Substitutions in an antibody Fv designed against DNA polymerase III subunit chi

The target was the chi subunit of DNA polymerase III, the replicative polymerase of Gammaproteobacteria. The site comprised a helix rich in charged residues, together with neighboring strands and loops.

Target sequence: MEITFYVLAADAPLSARLNTACRLVDKAWQQNRKVLVQAGGRAEAEAVDELLWSFRAESFIPHHLVGDGPTPPPPVRIGWEDSLPGDSRDILINLGAGIPAGFERFQRVIEIVAGTDAEREQARDHWREYRRLGYAVQAHELKG

Starting Fv: VH: QVQLVQSGAELKKPGASVKLSCKASGYSSTFGHFSWVKQATGQGLEWIGEIRPSDSLTYYNEKFKGRATLTADKSTSTAYMELRSLRSEDSAVYFCARQTFTFSLGIWGTGTTVTVSS VL: DIQMTQSPSSLSASVGDRVTITCKASDHILNQLAWYQQKPGQAPRLLISGASTLRTGVPSRFSGSGTGKDYTLTISSLQPEDFATYYCQQIFQYPYTFGGGTKVEIK

This is the structural model for those sequences.
């Protein structure tokens, strides 16, 4: 299992976090990968859901909030509740304040590090926890 | 660009104290730890400790605990290191550095030379 | 404390040579290792983090590798400006200890 932290520039606006999440979802979908986006709350999940339709003109990424949509589910789902869908096992993008229980099932876990001091400190806590649990972690710094 | 501006050279007697400063210039930020590193003349690097400016959380190398005190002023983006009960073996260049996200030392100050002589 | 043993302590090489510096940790550090270059009279400069991630602006002739306890810095084709002392540092467990350094001299 791979754990990757995408580190935004220190002065990046807060909105850049959700845009980065959408770009990573798009990349994964183009590679025929399935994605669960775990938001920090319902409002953030709804913002990601809406942004996926609009962040890039002509985007057609099939996606729904967890608990909505068809059977079988779309390749991209967005949740905010403590329990992750048991049938999600490919890519987890974590936007929440904690490491979600069940992250161990995924092939890849992605963390997005925002520019605020508090969010960067929280992400460093996740980094240390993944390391304490014995996982290899890497960081990619995003430049403008 | 962010630079770390360190205080000037110090000449001290054994038993005295010294307080070194390290100011982040270029723009204000409280993110990341300030780390302090000692290098005696012709010697390698020795990690002293670090401080998180946002809440003054500190970690020390046990070798320096009890003699070194790290403080920070987040409003001025300035870190301080006080070293007490100076000895001749404390003569060194003292660097401050700012951590990257991954805890490595990404930006370094130019160092402050401390000379302890009788 | 995790101790970092660097080898060699010094070396001499010609421009164009491949140079290899090793760093051995006394315990597993899970790739939490940085490499620094220090030129005389200057502060150290970060070259590599996470054992293998090259910092922006560092020439591609520098590379890092290793796992567990054993790590390597390689300069694929030594240049005159690479005359310096190189240090590893583990950043896995407090205190974040440095290796003893490797002085690289150009023949």
């Amino acid at each position: 299992m791979e754990i990757t932290f995408y580190v935004l520039a220190a002065d990046a606006p807060l909105s850049a976090r959700l845009n980065t999440a959408c770009r990573l979802v798009d990349k994964a979908w183009q590679q025929n990968r399935k994605v669960l986006v775990q938001a920090g709350g319902r409002a953030e999940a709804e913002a990601v859901d809406e942004l996926l339709w609009s962040f890039r003109a002509e985007s057609f990424i099939p996606h729904h909030l967890v608990g909505d949509g068809p059977t079988p589910p779309p390749p991209v789902r967005i949740g905010w509740e403590d329990s992750l869908p048991g049938d999600s096992r490919d890519i987890l993008i974590n936007l929440g304040a904690g490491i979600p229980a069940g992250f161990e099932r995924f092939q890849r876990v992605i963390e997005i590090v925002a520019g605020t001091d508090a969010e960067r400190e929280q992400a460093r806590d996740h980094w240390r926890e993944y390391r304490r649990l014995g996982y290899a972690v890497q960081a990619h710094e995003l430049k403008g | 660009q962010v630079q770390l501006v360190q205080s000037g050279a110090e000449l001290k007697k054994p038993g005295a104290s010294v307080k070194l400063s390290c100011k982040a210039s270029g723009y204000s930020s409280t993110f990341g730890h300030f780390s302090w590193v000692k290098q005696a003349t012709g010697q390698g690097l020795e990690w002293i400790g670090e401080i998180r400016p946002s809440d003054s959380l500190t970690y020390y190398n046990e070798k320096f605990k009890g003699r070194a005190t790290l403080t920070a002023d987040k409003s001025t983006s300035t870190a301080y290191m006080e070293l007490r009960s100076l000895r001749s073996e404390d003569s060194a260049v003292y660097f401050c550095a700012r951590q990257t996200f991954t805890f490595s030392l990404g930006i370094w100050g130019t160092g402050t030379t401390v000379t302890v002589s009788s | 404390d995790i101790q970092m043993t660097q080898s060699p302590s010094s070396l001499s090489a010609s421009v164009g040579d491949r140079v290899t510096i090793t760093c051995k940790a006394s315990d597993h550090i899970l790739n939490q290792l940085a490499w620094y270059q220090q030129k005389p009279g200057q502060a150290p400069r970060l070259l590599i983090s996470g054992a293998s991630t090259l910092r922006t602006g560092v020439p591609s002739r520098f590379s890092g590798s290793g796992t567990g306890k054993d790590y390597t810095l390689t300069i694929s084709s030594l240049q005159p400006e690479d005359f310096a002392t190189y240090y590893c540092q583990q950043i896995f467990q407090y205190p974040y200890t440095f290796g003893g350094g490797t002085k690289v001299e150009i023949k």

Numbering is sequential along each chain. Binder residues are marked VH or VL, and unmarked residues belong to the target. All structures, and all gains, losses and neutral effects, were computed rather than measured.

The starting Fv met the helix from D117 to R131. VH F101, in CDR-H3, lay against A123, R124 and W127 and the strand residues F5, V7 and V113. Each round was built on, and compared with, the best design so far, called the baseline.

1. The first round introduced VH T30H and VL Y94Q. VH T30, in CDR-H1, hydrogen-bonded to D117 through both side chain and backbone, while VL Y94, in CDR-L3, grazed R128. Incorporating the pair was predicted to leave affinity about the same, and the baseline stood. The histidine only brushed D117 and the glutamine made no lasting contact, suggesting that the original interactions contributed little.

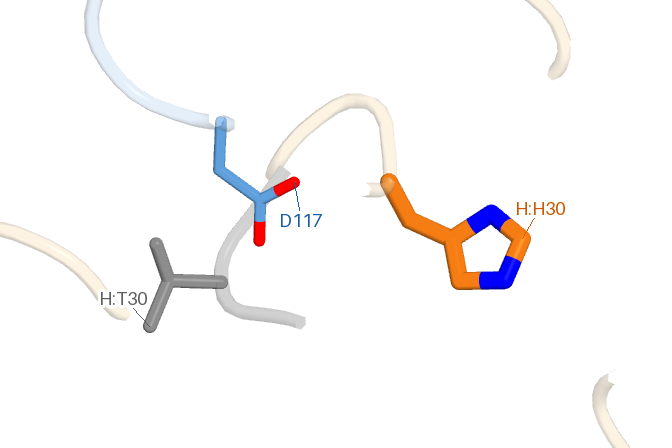
VH T30H beside D117, with the old binder laid onto the new pose; the old side chain is gray, the new one orange and target residues blue. Throughout, dashed lines are the polar contacts of just the one model drawn; the discussion ignores those that don't recur across predictions.

2. VH T100L/T102S altered CDR-H3 on either side of VH F101. The backbone of VH T100 hydrogen-bonded to R124, and VH T102 rested against W127. Predicted binding improved, and the variant became the baseline. Both contacts persisted. VL Q32 gained a hydrogen bond to the V137 backbone and the VL F92 backbone gained one to R131, although VH F103 lost contact with R128 and VH R52 approached that like charge. The substitutions may have settled the Fv differently on the site, but neither could be credited alone.

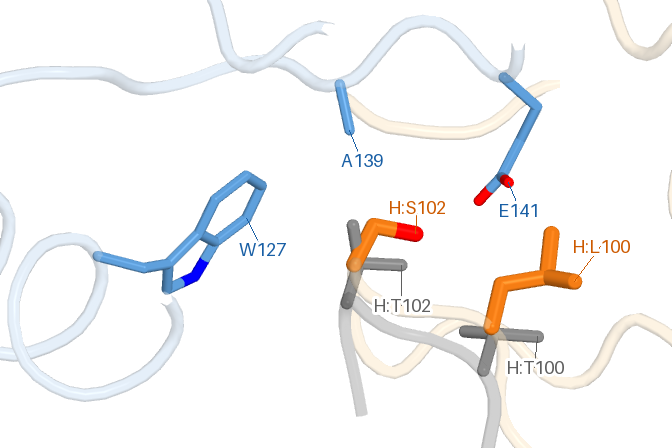
VH T100L/T102S with W127, A139 and E141.

3. VH F31P was combined with VL I91P/F92Y. VH F31, in CDR-H1, covered D117, R120, E121 and R124, and both CDR-L3 residues hydrogen-bonded to R131 through their backbones. In the model, the combination disfavored complex formation and was set aside. The bonds to R131 survived and the tyrosine added contact there, but VH P31 had no steady hold on the target. Loss of the aromatic cover was a plausible cause, though either proline could also have strained its loop.

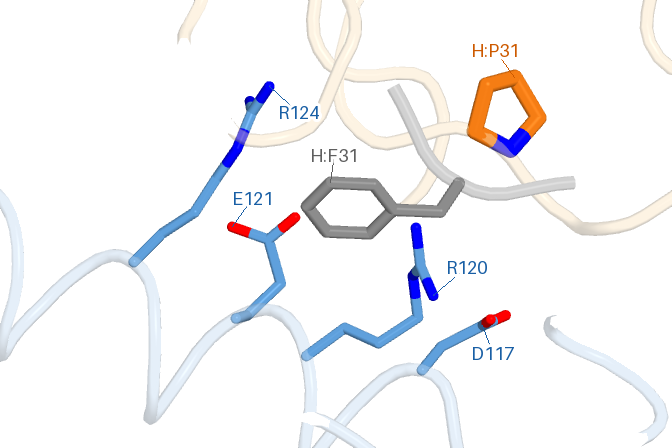
VH F31P with D117, R120, E121 and R124.

4. The next variant carried VH F31R/Q99E and VL T53H. VH F31 lay along the helix, VH Q99 in CDR-H3 hydrogen-bonded to R124, and VL T53 in CDR-L2 skimmed Q138, A139 and H140. So edited, the binder was expected to bind far less strongly, and the baseline was kept. No reliable pose emerged from which to read contacts. An arginine in place of the ring might have been repelled by R120 and R124, but its effect was not isolated.

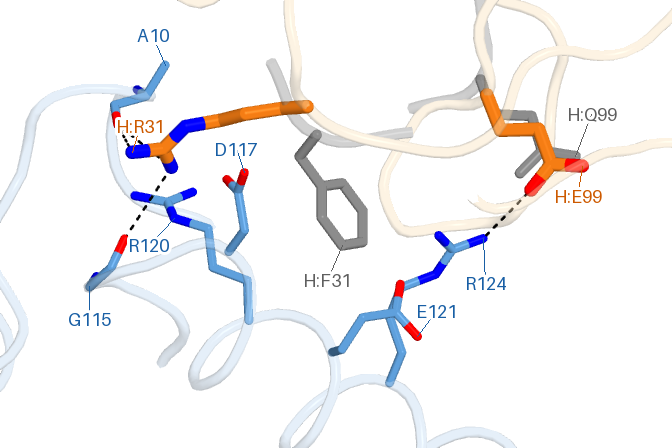
VH F31R/Q99E with A10, D117, R120, E121 and R124.

5. VH L100F was paired with VL N31A. The leucine engaged R124 through its backbone, and the asparagine, in CDR-L1, lightly touched A136. The variant was predicted to be less able to bind and was dropped. VH F100 kept the backbone bond, while VL A31 lost steady contact. The ring may have been too bulky, or the light contact may have mattered; these small changes did not settle the question.

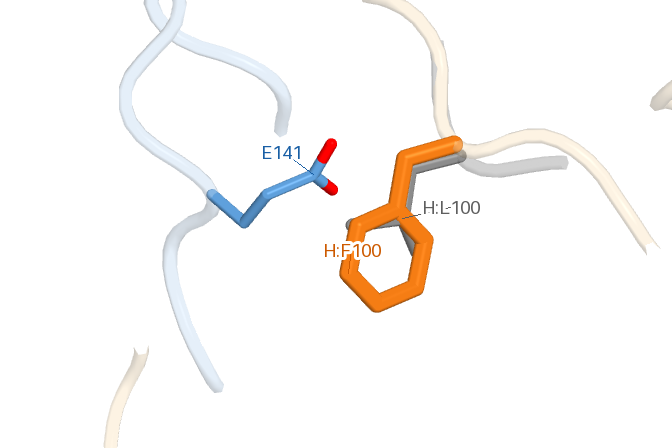
VH L100F near E141.

6. VH F31W/F103Y replaced two phenylalanines. VH F31 spanned D117, R120, E121 and R124, while VH F103, in CDR-H3, lay against R124 and W127. Incorporating the pair was predicted to boost affinity, and it entered the baseline. The tryptophan still covered D117, R120 and R124 and now hydrogen-bonded to E121. The tyrosine kept both earlier contacts and hydrogen-bonded to R128. VH H33 lost its bond to R124, and VH R52 no longer sat close to R128. Rings bearing a polar group probably suited this helix because they could both cover long charged side chains and bond to their tips, though the two were not tested separately.

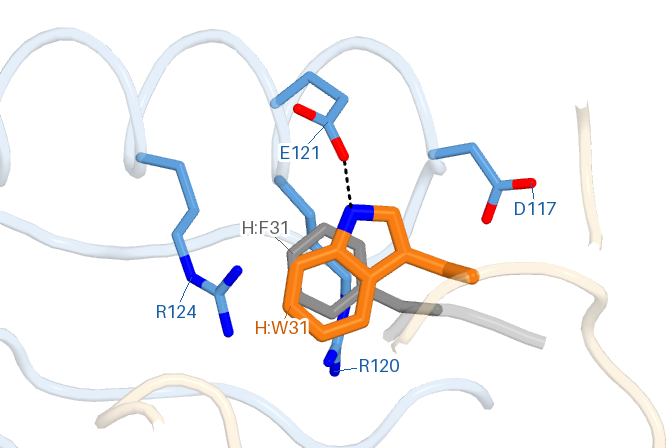
VH F31W with D117, R120, E121 and R124.

7. VH W31E/Y103R was tested with VL T56D. The two aromatic residues covered the helix and bonded to E121 and R128, whereas VL T56, in CDR-L2, just reached K143. Computed binding worsened sharply, and the baseline stayed. The complex could not be modelled with confidence. Both rings were gone, and repulsion may have added to the cost, with the glutamate facing D117 and E121 and the arginine facing R124 and R128.

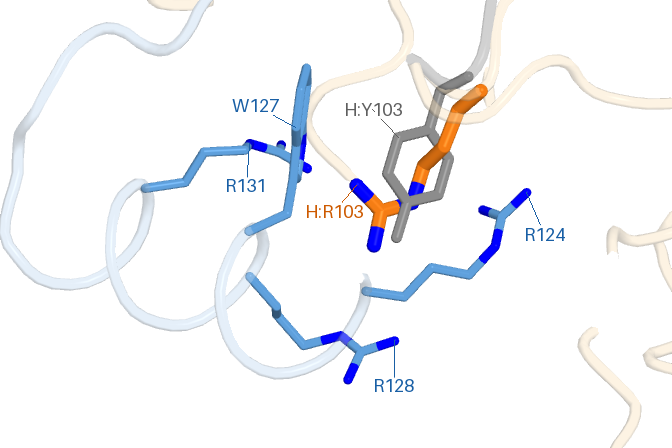
VH Y103R with R124, W127, R128 and R131.

8. VL N31E/T53N changed the part of the Fv facing the target's C-terminal strand. In the baseline, VL N31 rested on A136 and VL T53 hydrogen-bonded to Q138. The pair left predicted complex formation essentially unaffected and was not adopted. VL E31 grazed A136 and Q138. VL N53 lay against H140 and hydrogen-bonded to it and to the A139 backbone, while the VL G50 backbone bonded to Q138. Hydrogen bonds must displace bound water, which may explain why the new ones brought no clear gain.

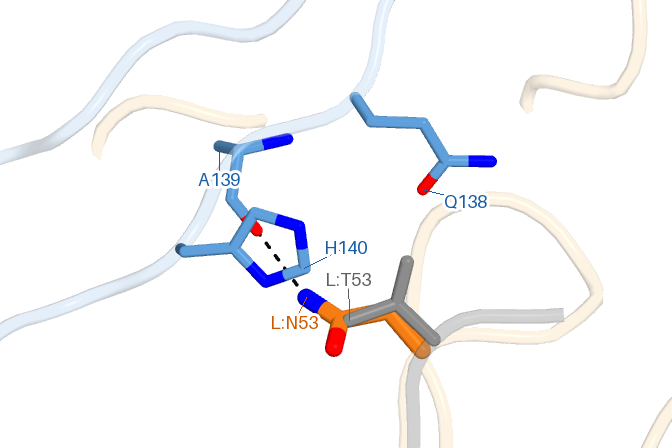
VL T53N with Q138, A139 and H140.

9. VL N31E/T53N/F92Y revisited the residues contacting A136 and Q138 and added one whose backbone bonded to R131. With these substitutions, the binder was expected to bind about as strongly as the baseline, which was retained. VL E31 rested on A136, VL N53 bonded to the A139 backbone, and VL G50 again bonded to Q138. VL Y92 preserved the backbone bond to R131. Comparison with round 8 suggested that its added hydroxyl made little difference.

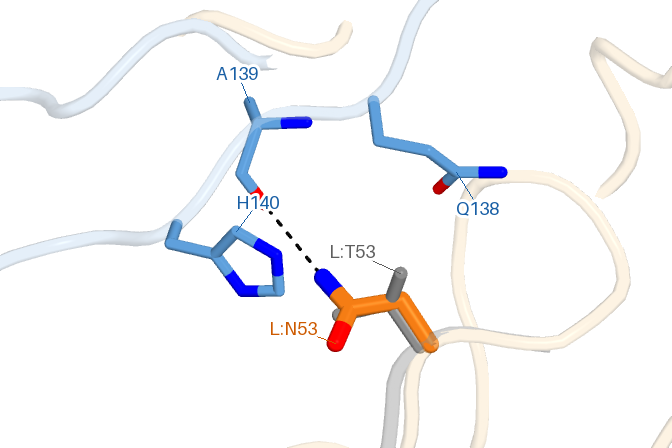
VL T53N with Q138, A139 and H140.

10. VH L100K/Y103H returned to CDR-H3. The leucine backbone bonded to R124, and the tyrosine lay against R124 and W127 while bonding to R128. The variant was predicted to be much less able to bind and was discarded. Its placement on the target was uncertain. Histidine may have lacked the tyrosine's reach, and lysine added positive charge near an arginine-rich surface; either could have contributed.

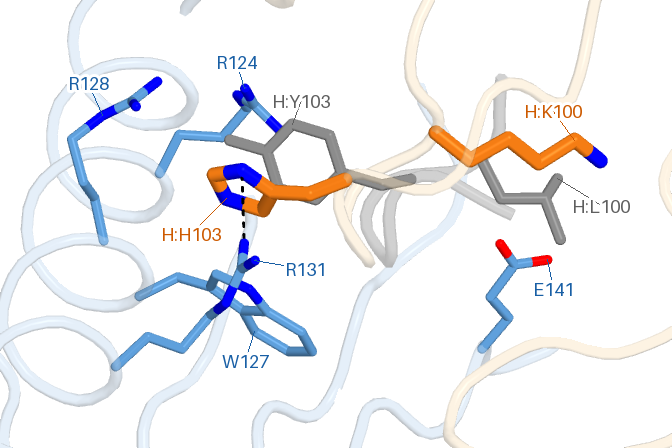
VH L100K/Y103H with R124, W127, R128, R131 and E141.

11. VH L57E accompanied VL N31E/I91V. VH L57, in CDR-H2, had no regular target contact, VL N31 rested on A136, and VL I91 brushed R131. Incorporating all three was predicted to raise affinity, and the variant became the baseline. Contacts at these positions were unchanged and did not explain the gain. Added negative charge might have complemented the target's arginines at a distance, but VL N31E had brought no evident benefit in rounds 8 and 9, and no substitution was isolated.

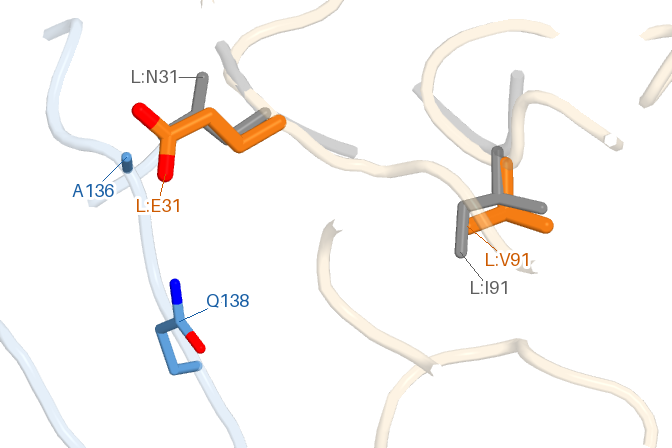
VL N31E/I91V with A136 and Q138.

12. VH S29H/L100P changed a CDR-H1 serine that grazed A10 and the leucine whose backbone bonded to R124. Modelled binding worsened greatly, and the baseline remained. No dependable binding arrangement was found. Proline restricts the backbone and may have distorted the loop just before VH F101, although the larger histidine could also have interfered.

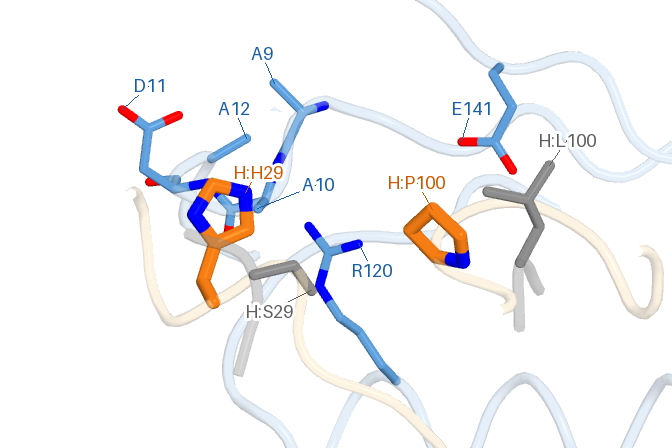
VH S29H/L100P, laid onto the earlier design's pose, with A10, D11, R120 and E141.

13. VH S28W/L100D was joined by VL F92D. VH S28, in CDR-H1, skimmed A10, VH L100 made its backbone bond to R124, and VL F92 now touched R131 only lightly. The combination was computed to disfavor complex formation strongly and was not kept. VH W28 found no stable contact. VH D100 retained the backbone bond but sat close to the like-charged E141, a possible source of the loss. VL D92 formed a salt bridge and a backbone hydrogen bond with R131, and contacts appeared elsewhere with A10, D117 and Q138, yet these did not compensate.

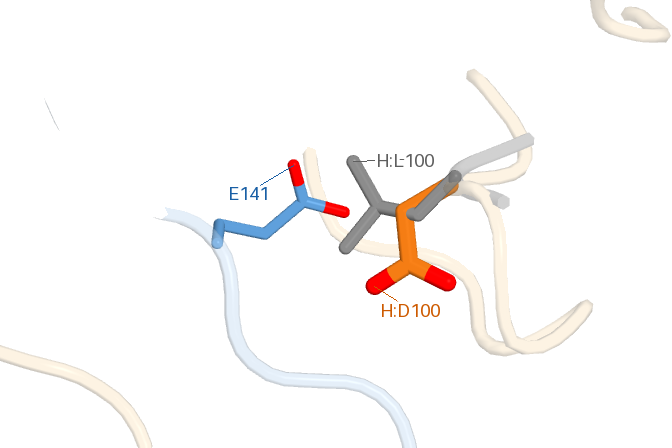
VH L100D near E141.

14. VH Q99E was paired with VL Q32S. The VH glutamine hydrogen-bonded to R124, while the VL glutamine, in CDR-L1, lay against R131 and bonded to the V137 backbone. The edited binder was expected to bind about as strongly, so the baseline stood. VH E99 formed a salt bridge with R124 and the VH W31 backbone gained a bond to D117, but the short serine only grazed R131 and lost V137. Gains and losses may have cancelled. The result also suggested that VH Q99E alone was unlikely to explain round 4.

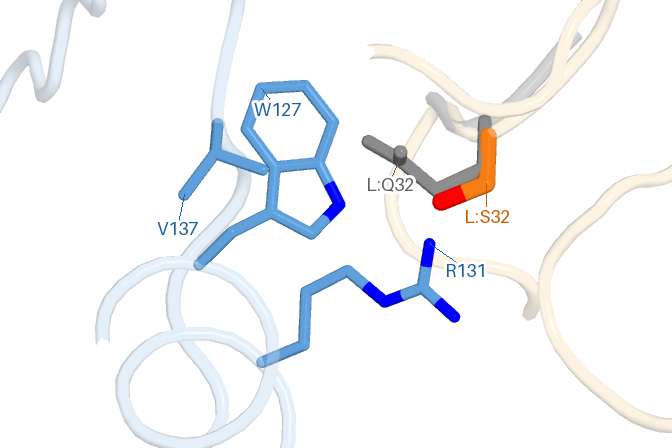
VL Q32S with W127, R131 and V137.

15. VH W31Y/Y103S altered the tryptophan that covered D117, R120 and R124 and bonded to E121, and the tyrosine that met R124, W127 and R128. The variant was predicted to be far less able to bind and was not adopted. It yielded no trustworthy pose. Since phenylalanine had been tolerated at both positions, removing the ring at VH 103 seemed the likelier cause, though VH W31Y was not tested alone.

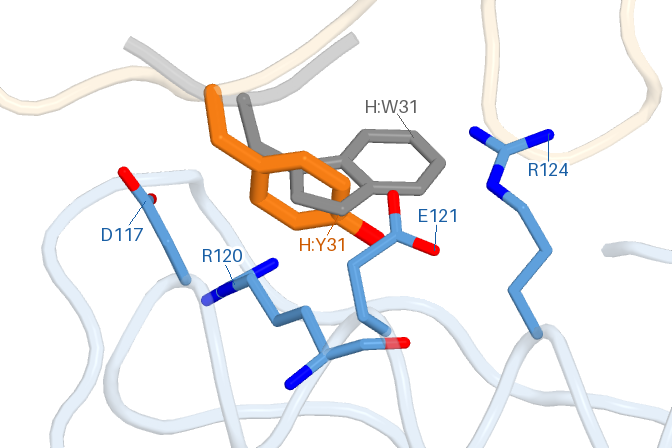
VH W31Y with D117, R120, E121 and R124.

The best design was that of round 11, carrying VH F31W/L57E/T100L/T102S/F103Y and VL N31E/I91V. It was predicted to bind far better than the starting Fv, with a confidently modelled interface.

Final Fv: VH: QVQLVQSGAELKKPGASVKLSCKASGYSSTWGHFSWVKQATGQGLEWIGEIRPSDSETYYNEKFKGRATLTADKSTSTAYMELRSLRSEDSAVYFCARQLFSYSLGIWGTGTTVTVSS VL: DIQMTQSPSSLSASVGDRVTITCKASDHILEQLAWYQQKPGQAPRLLISGASTLRTGVPSRFSGSGTGKDYTLTISSLQPEDFATYYCQQVFQYPYTFGGGTKVEIK

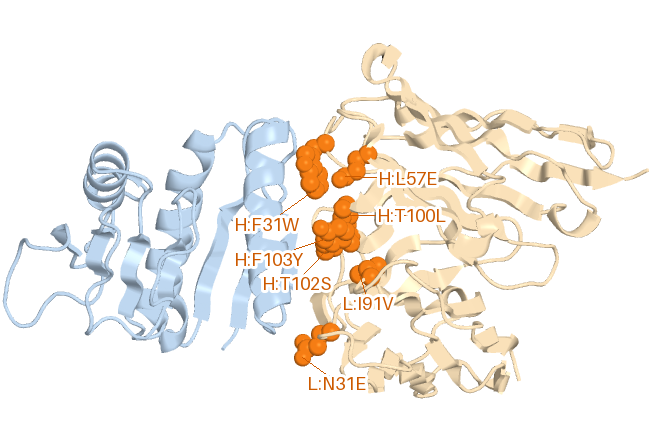
The whole final complex, with the target pale blue, the binder pale orange and side chains that differ from the start shown as orange spheres.

For this target, the predictions favored aromatic cover of the charged helix, supplemented by hydrogen bonds. The best combination had tryptophan at VH 31, reaching E121, and tyrosine at VH 103, reaching R128. VH F101 occupied the largely hydrophobic patch between helix and strands, although it was never varied. Leucine at VH 100 with serine at VH 102 was the preferred pair flanking it.

Polar residues completed the modelled interface. VH Q99 bonded to R124, where glutamate also appeared acceptable, and VH R52 formed a salt bridge with E121. VL Q32 and VL T53 bonded to the V137 backbone and Q138, and moderate changes in this region were often tolerated. The predictions disfavored variants that removed the ring at VH 31 or VH 103, shrank VH 103 to histidine, or placed a charge, proline or phenylalanine at VH 100, although each of these came with other substitutions. Additional hydrogen bonds or salt bridges did not by themselves ensure stronger predicted binding.